Side-chain changes in an antibody Fv against a Streptomyces RelE/ParE family toxin

The site on this Streptomyces protein, a RelE/ParE family toxin from a type II toxin-antitoxin system, posed a mixed chemical problem. A strand offered acidic side chains and exposed backbone, while the helices beside it set alanines and leucines among polar and charged residues. A binder had to cover the nonpolar patches and still find partners for the polar groups it took out of water.

Target sequence: MTGWEFEYDGHALASWSALPAEQRLHLDGIAARLVAAAEVKYPDDPEYGDPGVSALLQVAETPWVVSYQLHRPRRRVYIVQILGPSA

Starting Fv: VH: EVQLQQSGVELVRAGSSVKMSCKASGYTFTDYLMNWVKQRPGQGLEWIGYNFARSGSTTYNEKFKGKTTLTVDKSSNTAYMQLRSLTSEDSAVYFCARQGRGSSTLAFDYWGQGTTLTVSS VL: DIQMTQIPSSLSASLGDRVSISCRASQDISNYLNWYQQKPDGTIKLLIYFASKLHSGVPSRFSGSGSGTDYSLTISNLEQEDIATYFCQQFLQLPYTFGGGTKLEIK

Backbone model:
């Protein structure tokens, strides 16, 4: 119905790529839940004149803090920063 | 369109070094990881490592640490792989491959054509 | 390291056939598995990612399935252009590792 997906920004992708398996699974799970929430909240395109791009947002799920941005026209959750323990 | 153009065939002596290139076009080079992959004749594929073009940071397969150095030139959108202390075991085709970024793909979504390296004793 | 075992190493089939290629991981990889096609000229393309998702532009006669440690690539209605070597790859953890490849020939 929606076509919502997530993308790791370049820095976040590099961070993700350096993580061990359990941490990759956890972060991908967080990203997928952000996508699911966006699907529910924004089923339609933004109204005319609204760029539909959010401010930088954060979600915390111990041990992670994930910074992201919603882009409604593209139906993307952009993961822009991942903060957590070193692996 | 995304394209990765690799440098040409290399024939080199054992003990020397070689540096091969992978020129990217059709996307924002600094936003993606570039991976390198080795294929020996009649054998499978081995992941060598990647670099992140924006920062130049690298991650290596432990097997290839000491053998390889991965670098980038952001001004020319080109990634490089240098192999040192060459032996016949290094004779192979070497690929560069871009890693995708999202749930639509985290795979190696675009590959260079490969650079054939032959090491003579 | 996660070892990837691919079976068979080669196979021969007729145009129009349906074939399956097996890929087994030494541990659970949670669908973090890709399939690549290498044509006879050496060029490599992505076919399937996340075990079952079709990459853009890939014909629908290609499909992927499996879970846990056991995965497969199925090609239905074989065409001449499907002559290639097929590789699976896990991307759950570093180092990324590939199966040994399956060479497909059309008889």
């Amino acid at each position: 119905m929606t076509g919502w997906e997530f993308e790791y920004d370049g820095h976040a992708l590099a961070s993700w790529s350096a993580l061990p398996a359990e941490q990759r699974l956890h972060l991908d799970g967080i990203a997928a839940r952000l996508v699911a929430a966006a699907e529910v909240k924004y089923p339609d395109d933004p109204e005319y004149g609204d760029p539909g791009v959010s401010a930088l947002l954060q979600v915390a799920e111990t041990p992670w803090v994930v910074s992201y941005q919603l882009h409604r026209p593209r139906r993307r959750v952009y993961i822009v920063q991942i903060l957590g323990p070193s692996a | 369109e995304v394209q990765l153009q690799q440098s040409g065939v290399e024939l080199v002596r054992a003990g020397s070094s070689v540096k091969m290139s992978c020129k990217a076009s059709g996307y924002t080079f600094t936003d993606y990881l570039m991976n390198w992959v080795k294929q020996r004749p009649g054998q499978g594929l081995e992941w060598i490592g990647y670099n992140f073009a924006r920062s130049g940071s690298t991650t290596y397969n432990e097997k290839f640490k000491g053998k390889t150095t991965l670098t980038v030139d952001k001004s020319s959108n080109t990634a490089y792989m240098q192999l040192r202390s060459l032996t016949s075991e290094d004779s192979a085709v070497y690929f560069c491959a871009r890693q995708g970024r999202g749930s639509s793909t985290l795979a190696f979504d675009y590959w260079g054509q490969g650079t054939t390296l032959t090491v003579s004793s | 390291d996660i070892q990837m075992t691919q079976i068979p190493s080669s196979l021969s089939a007729s145009l129009g056939d349906r074939v399956s290629i097996s890929c087994r991981a030494s541990q659970d990889i949670s669908n973090y598995l890709n399939w690549y096609q290498q044509k006879p000229d050496g060029t490599i393309k992505l076919l399937i990612y996340f075990a079952s998702k079709l990459h853009s532009g890939v014909p629908s006669r290609f499909s992927g399935s499996g879970s846990g440690t056991d995965y497969s690539l199925t090609i239905s209605n074989l065409e001449q252009e499907d002559i290639a070597t097929y590789f699976c790859q896990q991307f759950l953890q570093l180092p990324y590792t590939f199966g040994g490849g399956t060479k497909l020939e059309i008889k």

All structures and effects on binding described here came from computational prediction, and none was measured at the bench. Binder residues carry HC or LC for the heavy or light chain, and residues without a prefix belong to the target. Numbering runs sequentially along each chain rather than by an antibody scheme. At each step a script made changes to the parent, meaning the best design up to that point.

1. HC R101N was paired with LC Y96G. The arginine, in CDR-H3, had formed salt bridges with E7 and D9, made a backbone-to-backbone hydrogen bond with Y8 and rested against L13. The tyrosine, in CDR-L3, had lain against R24 and hydrogen-bonded to it. For this variant, predicted binding deteriorated sharply, and the starting design remained the parent. No reliable pose emerged. Removing a positive charge from the acidic strand and a ring from beside R24 could each have been costly.

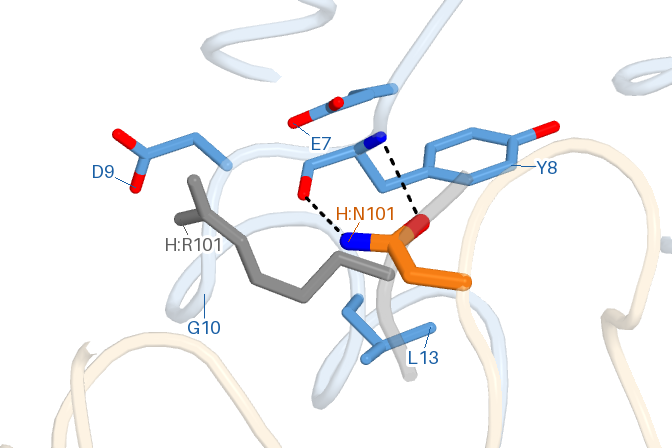
HC R101N near target E7, Y8, D9 and L13, with the old side chain in gray, the new one in orange and target residues in blue. Dashes in these pictures mark polar contacts in a single prediction; only those that persist from model to model count as bonds in the text.

2. HC R101I came with LC Y32R. The arginine had paired with E7 and D9, while the CDR-L1 tyrosine had touched L25 and D28 and hydrogen-bonded to the latter. When it came to this pair, modelled binding got much worse, and the parent stayed. The Fv could not be placed with confidence. Isoleucine had no charge to offer the strand, and any attraction between the new arginine and D28 was apparently too little to compensate.

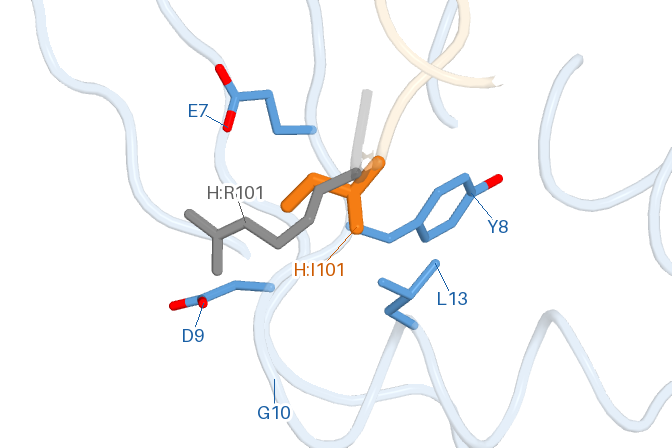
HC R101I beside target E7, Y8, D9 and L13.

3. The changes were HC Y50N in CDR-H2 and HC D109N in CDR-H3. The tyrosine had leaned on S17, and the aspartate had made no lasting target contact. Once both were made, the binder was predicted to grip far more tightly than the parent, and it became the new parent. HC N50 now hydrogen-bonded to S17, HC L33 gained contact with S17, and HC F52 reached L13, although HC D31 came near the like charge of D9. A small amide probably suited the serine hydroxyl better than a bulky ring and let its neighbours settle onto the helix. Dropping a negative charge at HC 109 may also have helped against an acidic site, so neither change could be credited alone.

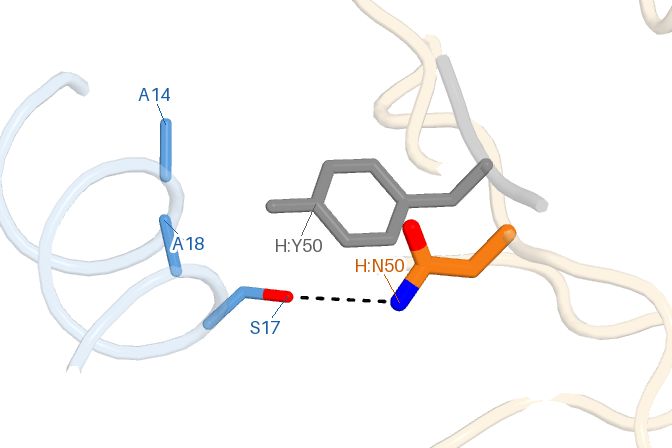
HC Y50N with target A14, S17 and A18.

4. HC R101L was combined with LC F91Q. The arginine had bridged E7 and D9, and the CDR-L3 phenylalanine had hydrogen-bonded to R24 through its backbone. The variant was expected to bind far less avidly than the parent and was set aside. Its pose was uncertain. Leucine might have kept contact with L13 but could not pair with the acids. Glutamine had the same backbone groups as phenylalanine, so any harm there may have come through loop shape.

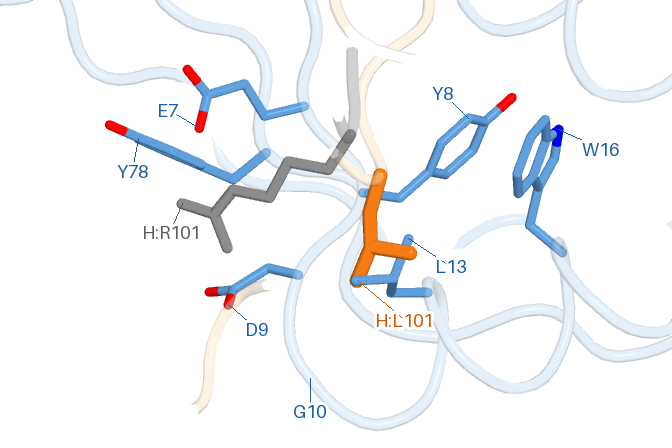
HC R101L laid onto the parent's pose, near target E7, Y8, D9 and L13.

5. HC F52S went in with LC L92W. The CDR-H2 phenylalanine had covered G10, L13 and A14, and the CDR-L3 leucine had sat against A21 and L25. In the prediction, this was a much worse binder than the parent, and neither change was kept. There was no dependable geometry to inspect. Serine probably left one nonpolar patch uncovered, while tryptophan may have crowded the other.

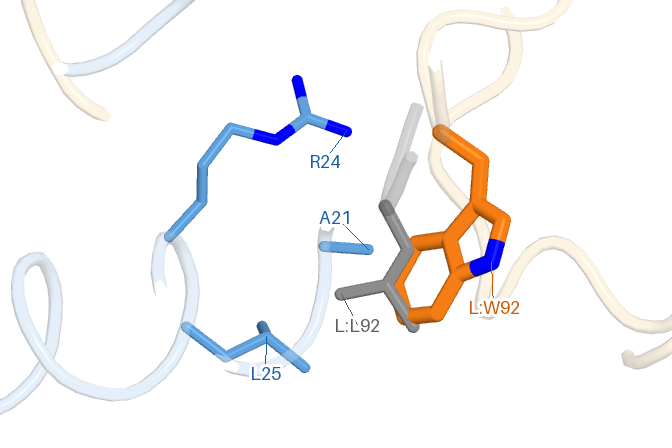
LC L92W with target A21, R24 and L25.

6. This step made HC S103N and LC L94Y. The CDR-H3 serine had lain against F6 and hydrogen-bonded to its backbone through both main chain and hydroxyl. The CDR-L3 leucine had only grazed S17 and R24. What followed for computed binding was severe impairment, and the parent stood. No convincing complex was found. Asparagine may have been too long to reproduce the hydroxyl's bond, though the added bulk at LC 94 could also have interfered.

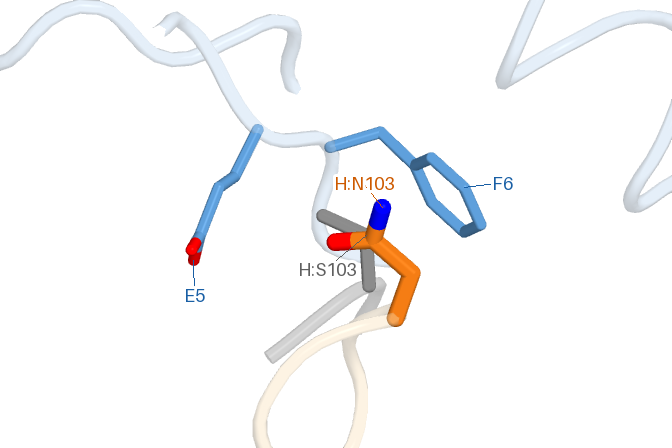
HC S103N next to target E5 and F6.

7. HC R101Y and LC L92R replaced, respectively, the partner of E7 and D9 and the leucine over A21 and L25. For this variant, predicted binding deteriorated greatly, so it was dropped. Its contacts could not be assigned. Tyrosine could donate a hydrogen bond but could not form a salt bridge, and the new arginine presumably brought charge to a patch better suited to hydrocarbon.

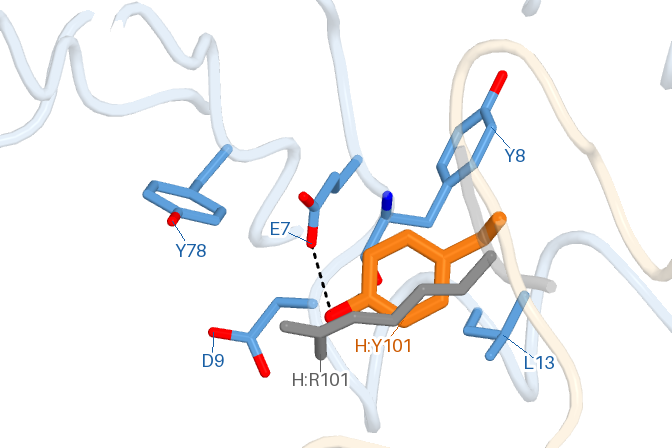
HC R101Y among target E7, Y8, D9, L13 and Y78.

8. HC S103M was tried with LC L92F. The serine had held the backbone of F6, and the leucine had touched A21 and L25. When it came to these larger nonpolar residues, modelled binding got far worse, and the parent was retained. The binding mode was unresolved. Methionine lacked the hydroxyl and may have pushed the loop off the strand, and a rigid ring may have fitted the helix less well than leucine.

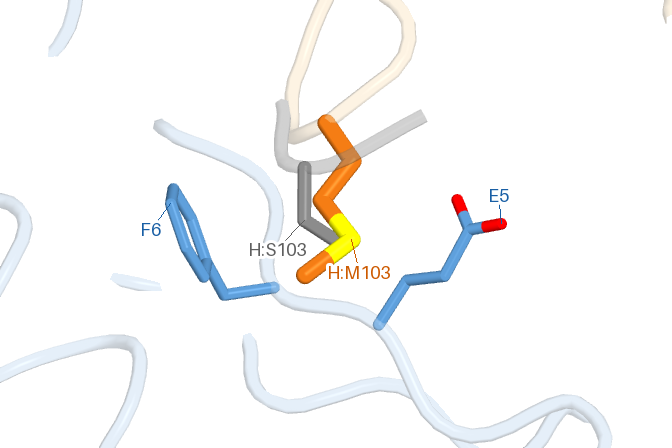
HC S103M beside target E5 and F6.

9. HC F52I accompanied LC Y32H. The phenylalanine had covered G10, L13 and A14. In this parent the tyrosine had lain against R24, L25 and D28, with a hydrogen bond to D28. Once these changes were made, the binder was predicted to grip far more loosely than the parent, and it was discarded. Isoleucine touched only A14, while histidine kept L25 and the D28 bond but lost R24. The HC N50 bond to S17 and a salt bridge from HC R54 to D9 also disappeared. In return, HC D31 moved away from D9, HC L106 met Y8, LC F91 met W16, and LC Y49 hydrogen-bonded to E5. The smaller side chains probably let the Fv shift, at a cost the new contacts did not repay.

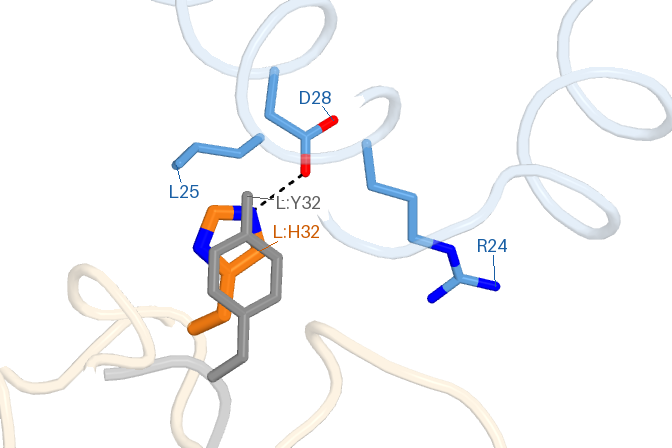
LC Y32H with target R24, L25 and D28.

10. HC S55L was paired with HC R101K. The CDR-H2 serine had made no consistent target contact, whereas the arginine had engaged E7, Y8, D9 and L13. The variant was expected to bind more avidly than the parent, and both changes were carried forward. Lysine preserved the salt bridges, the backbone bond to Y8 and the contact with L13, and the new leucine lay against H11. HC D31 was no longer close to D9, though the HC R54 salt bridge to D9 was lost too. Of the replacements tried at HC 101, only lysine kept the charge, which suggested that charge mattered more than arginine's particular shape. The gain may have come from covering H11, but that change was not tested alone.

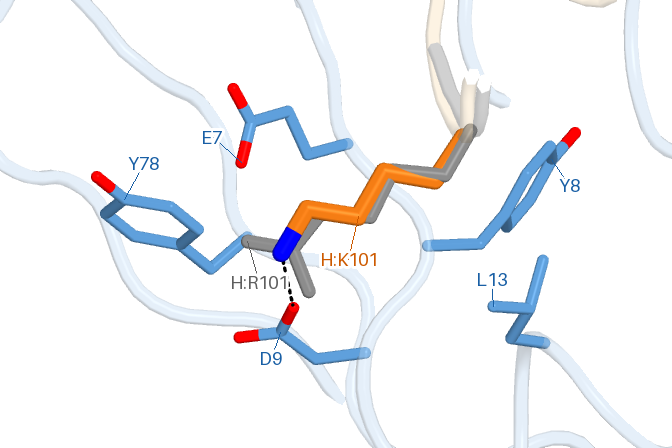
HC R101K among target E7, Y8, D9, L13 and Y78.

11. HC L106S and LC L92V shortened a CDR-H3 leucine that had rested on W16 and the CDR-L3 leucine that had spanned A21 and L25. As modelled, this was a far worse binder than the parent, and it went no further. No trustworthy pose was obtained. Serine probably left W16 without a nonpolar partner, and valine may have been too short to reach across its patch.

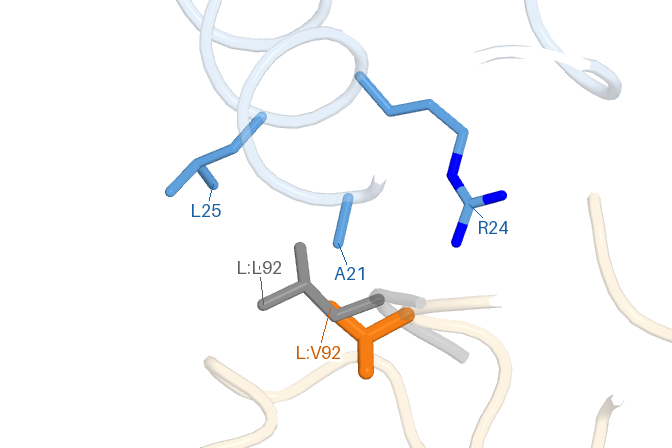
LC L92V near target A21, R24 and L25.

12. The binder was changed by HC S103F and LC Y32W. The serine had bonded to the F6 backbone, and the tyrosine had bonded to D28 while touching R24 and L25. What followed was a large predicted impairment, leaving the parent in place. The Fv found no well-defined position. A phenyl ring was probably hard to fit where the backbones met, and tryptophan could hardly have placed its donor where the tyrosine hydroxyl had been.

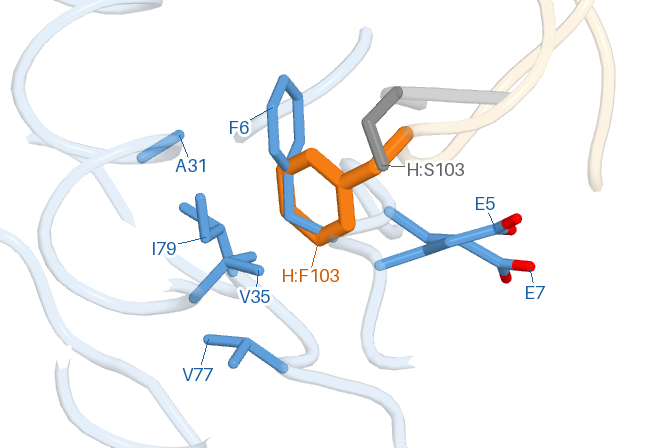
HC S103F laid onto the parent's pose, with target E5, F6, E7 and nearby residues.

13. LC S30N came with LC Y96K. The CDR-L1 serine had just brushed L25, and the tyrosine had flanked R24 and hydrogen-bonded to it. For this variant, computed binding deteriorated steeply, and it was not adopted. Asparagine made fuller contact with L25, but lysine made no persistent contact at all. Elsewhere, HC R54 regained its salt bridge with D9, HC S104 bonded to E5, and HC D31 again approached D9. The likeliest cost was trading an aromatic partner of R24 for a residue of the same charge as that arginine.

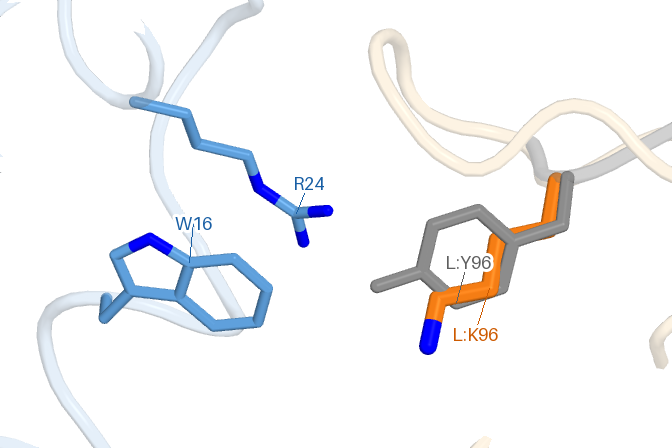
LC Y96K with target W16 and R24.

14. HC L33K was combined with LC Y32M. The CDR-H1 leucine had sat against L13 and S17, and the tyrosine against R24, L25 and D28. When it came to this combination, predicted binding got much worse, and the parent was kept. The pose was too uncertain to read. Lysine may have buried a charge against L13, and methionine could not replace the hydrogen bond to D28.

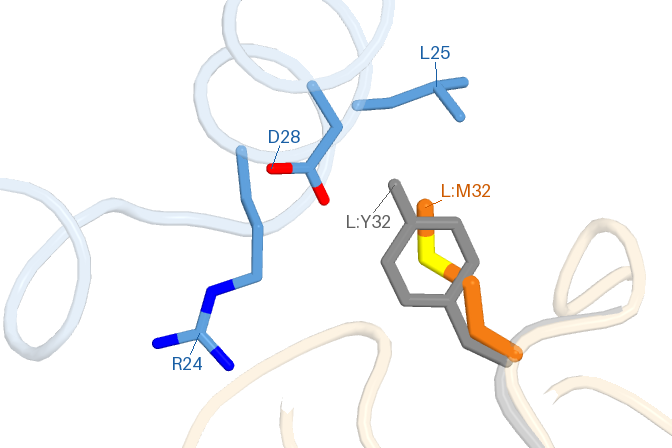
LC Y32M laid onto the parent's pose, beside target R24, L25 and D28.

15. HC D31L went in with LC Y32W. The CDR-H1 aspartate had made only glancing contact with L13, while the tyrosine had covered R24 and L25 and bonded to D28. Once both were made, the binder was expected to grip much more loosely than the parent, and it was rejected. No secure placement emerged. Tryptophan at LC 32 was shared with step 12, which made it the stronger suspect, although it was never tried alone.

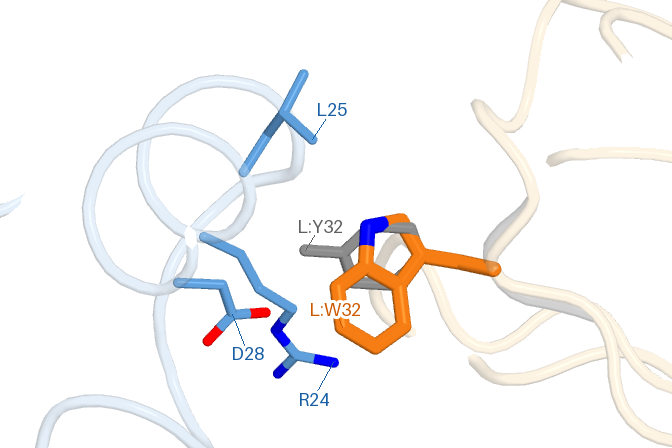
LC Y32W laid onto the parent's pose, near target R24, L25 and D28.

16. HC N50D and HC S57N both lay in CDR-H2. The asparagine had hydrogen-bonded to S17, and the serine had scarcely reached A14. The variant was predicted to bind far less avidly than the parent and was not kept. There were no reliable contacts to explain so large an effect. A partly buried carboxylate at HC 50 may have been costly to desolvate, or the larger residue at HC 57 may have crowded A14.

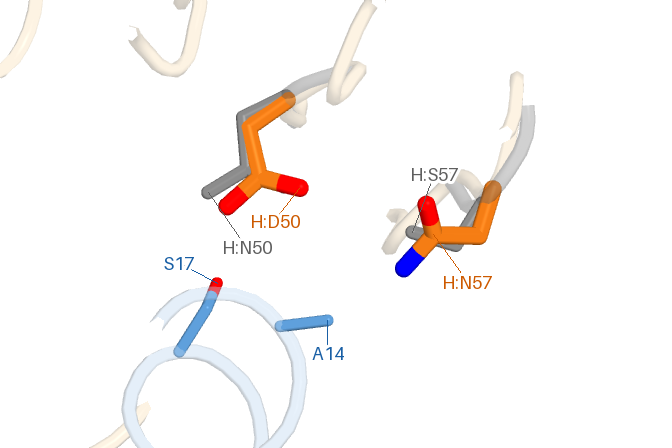
HC S57N and HC N50D laid onto the parent's pose, with target A14 and S17.

The best design overall came from step 10 and carried HC Y50N, HC S55L, HC R101K and HC D109N, with the light chain unchanged. It was predicted to bind far better than the start, and its interface was modelled with confidence.

Final Fv: VH: EVQLQQSGVELVRAGSSVKMSCKASGYTFTDYLMNWVKQRPGQGLEWIGNNFARLGSTTYNEKFKGKTTLTVDKSSNTAYMQLRSLTSEDSAVYFCARQGKGSSTLAFNYWGQGTTLTVSS VL: DIQMTQIPSSLSASLGDRVSISCRASQDISNYLNWYQQKPDGTIKLLIYFASKLHSGVPSRFSGSGSGTDYSLTISNLEQEDIATYFCQQFLQLPYTFGGGTKLEIK

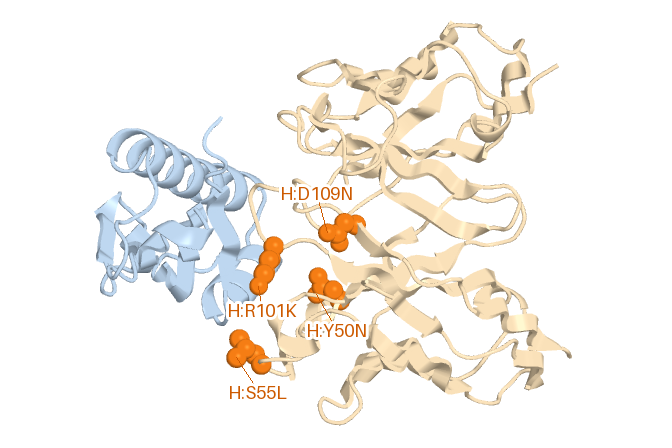
The whole final complex, with the target in pale blue, the binder in pale orange and side chains that differ from the start as orange spheres.

Because changes always came in pairs, the preferences at single positions remained inferences. Along the target's strand, the predictions favored lysine or arginine at HC 101 to meet E7 and D9, and a small serine at HC 103, with the loop backbone bonded to F6 and Y8. Over the adjoining helix they favored a small neutral amide at HC 50 for S17, which arrived together with a neutral HC 109. Around it they favored nonpolar cover: leucine at HC 33 for L13, phenylalanine at HC 52 for G10, L13 and A14, and leucines at HC 55 and HC 106 for H11 and W16.

On the light-chain side, they favored tyrosines at LC 32 and LC 96, each offering a ring and a hydroxyl, to D28 and R24 respectively. The LC F91 backbone bond to R24 and a leucine at LC 92 over A21 and L25 completed that surface. The changes to avoid, by these predictions, were removing the positive charge at HC 101, enlarging HC 103, replacing either tyrosine, resizing the fitted nonpolar residues, and putting charge at HC 33, HC 50 or LC 92.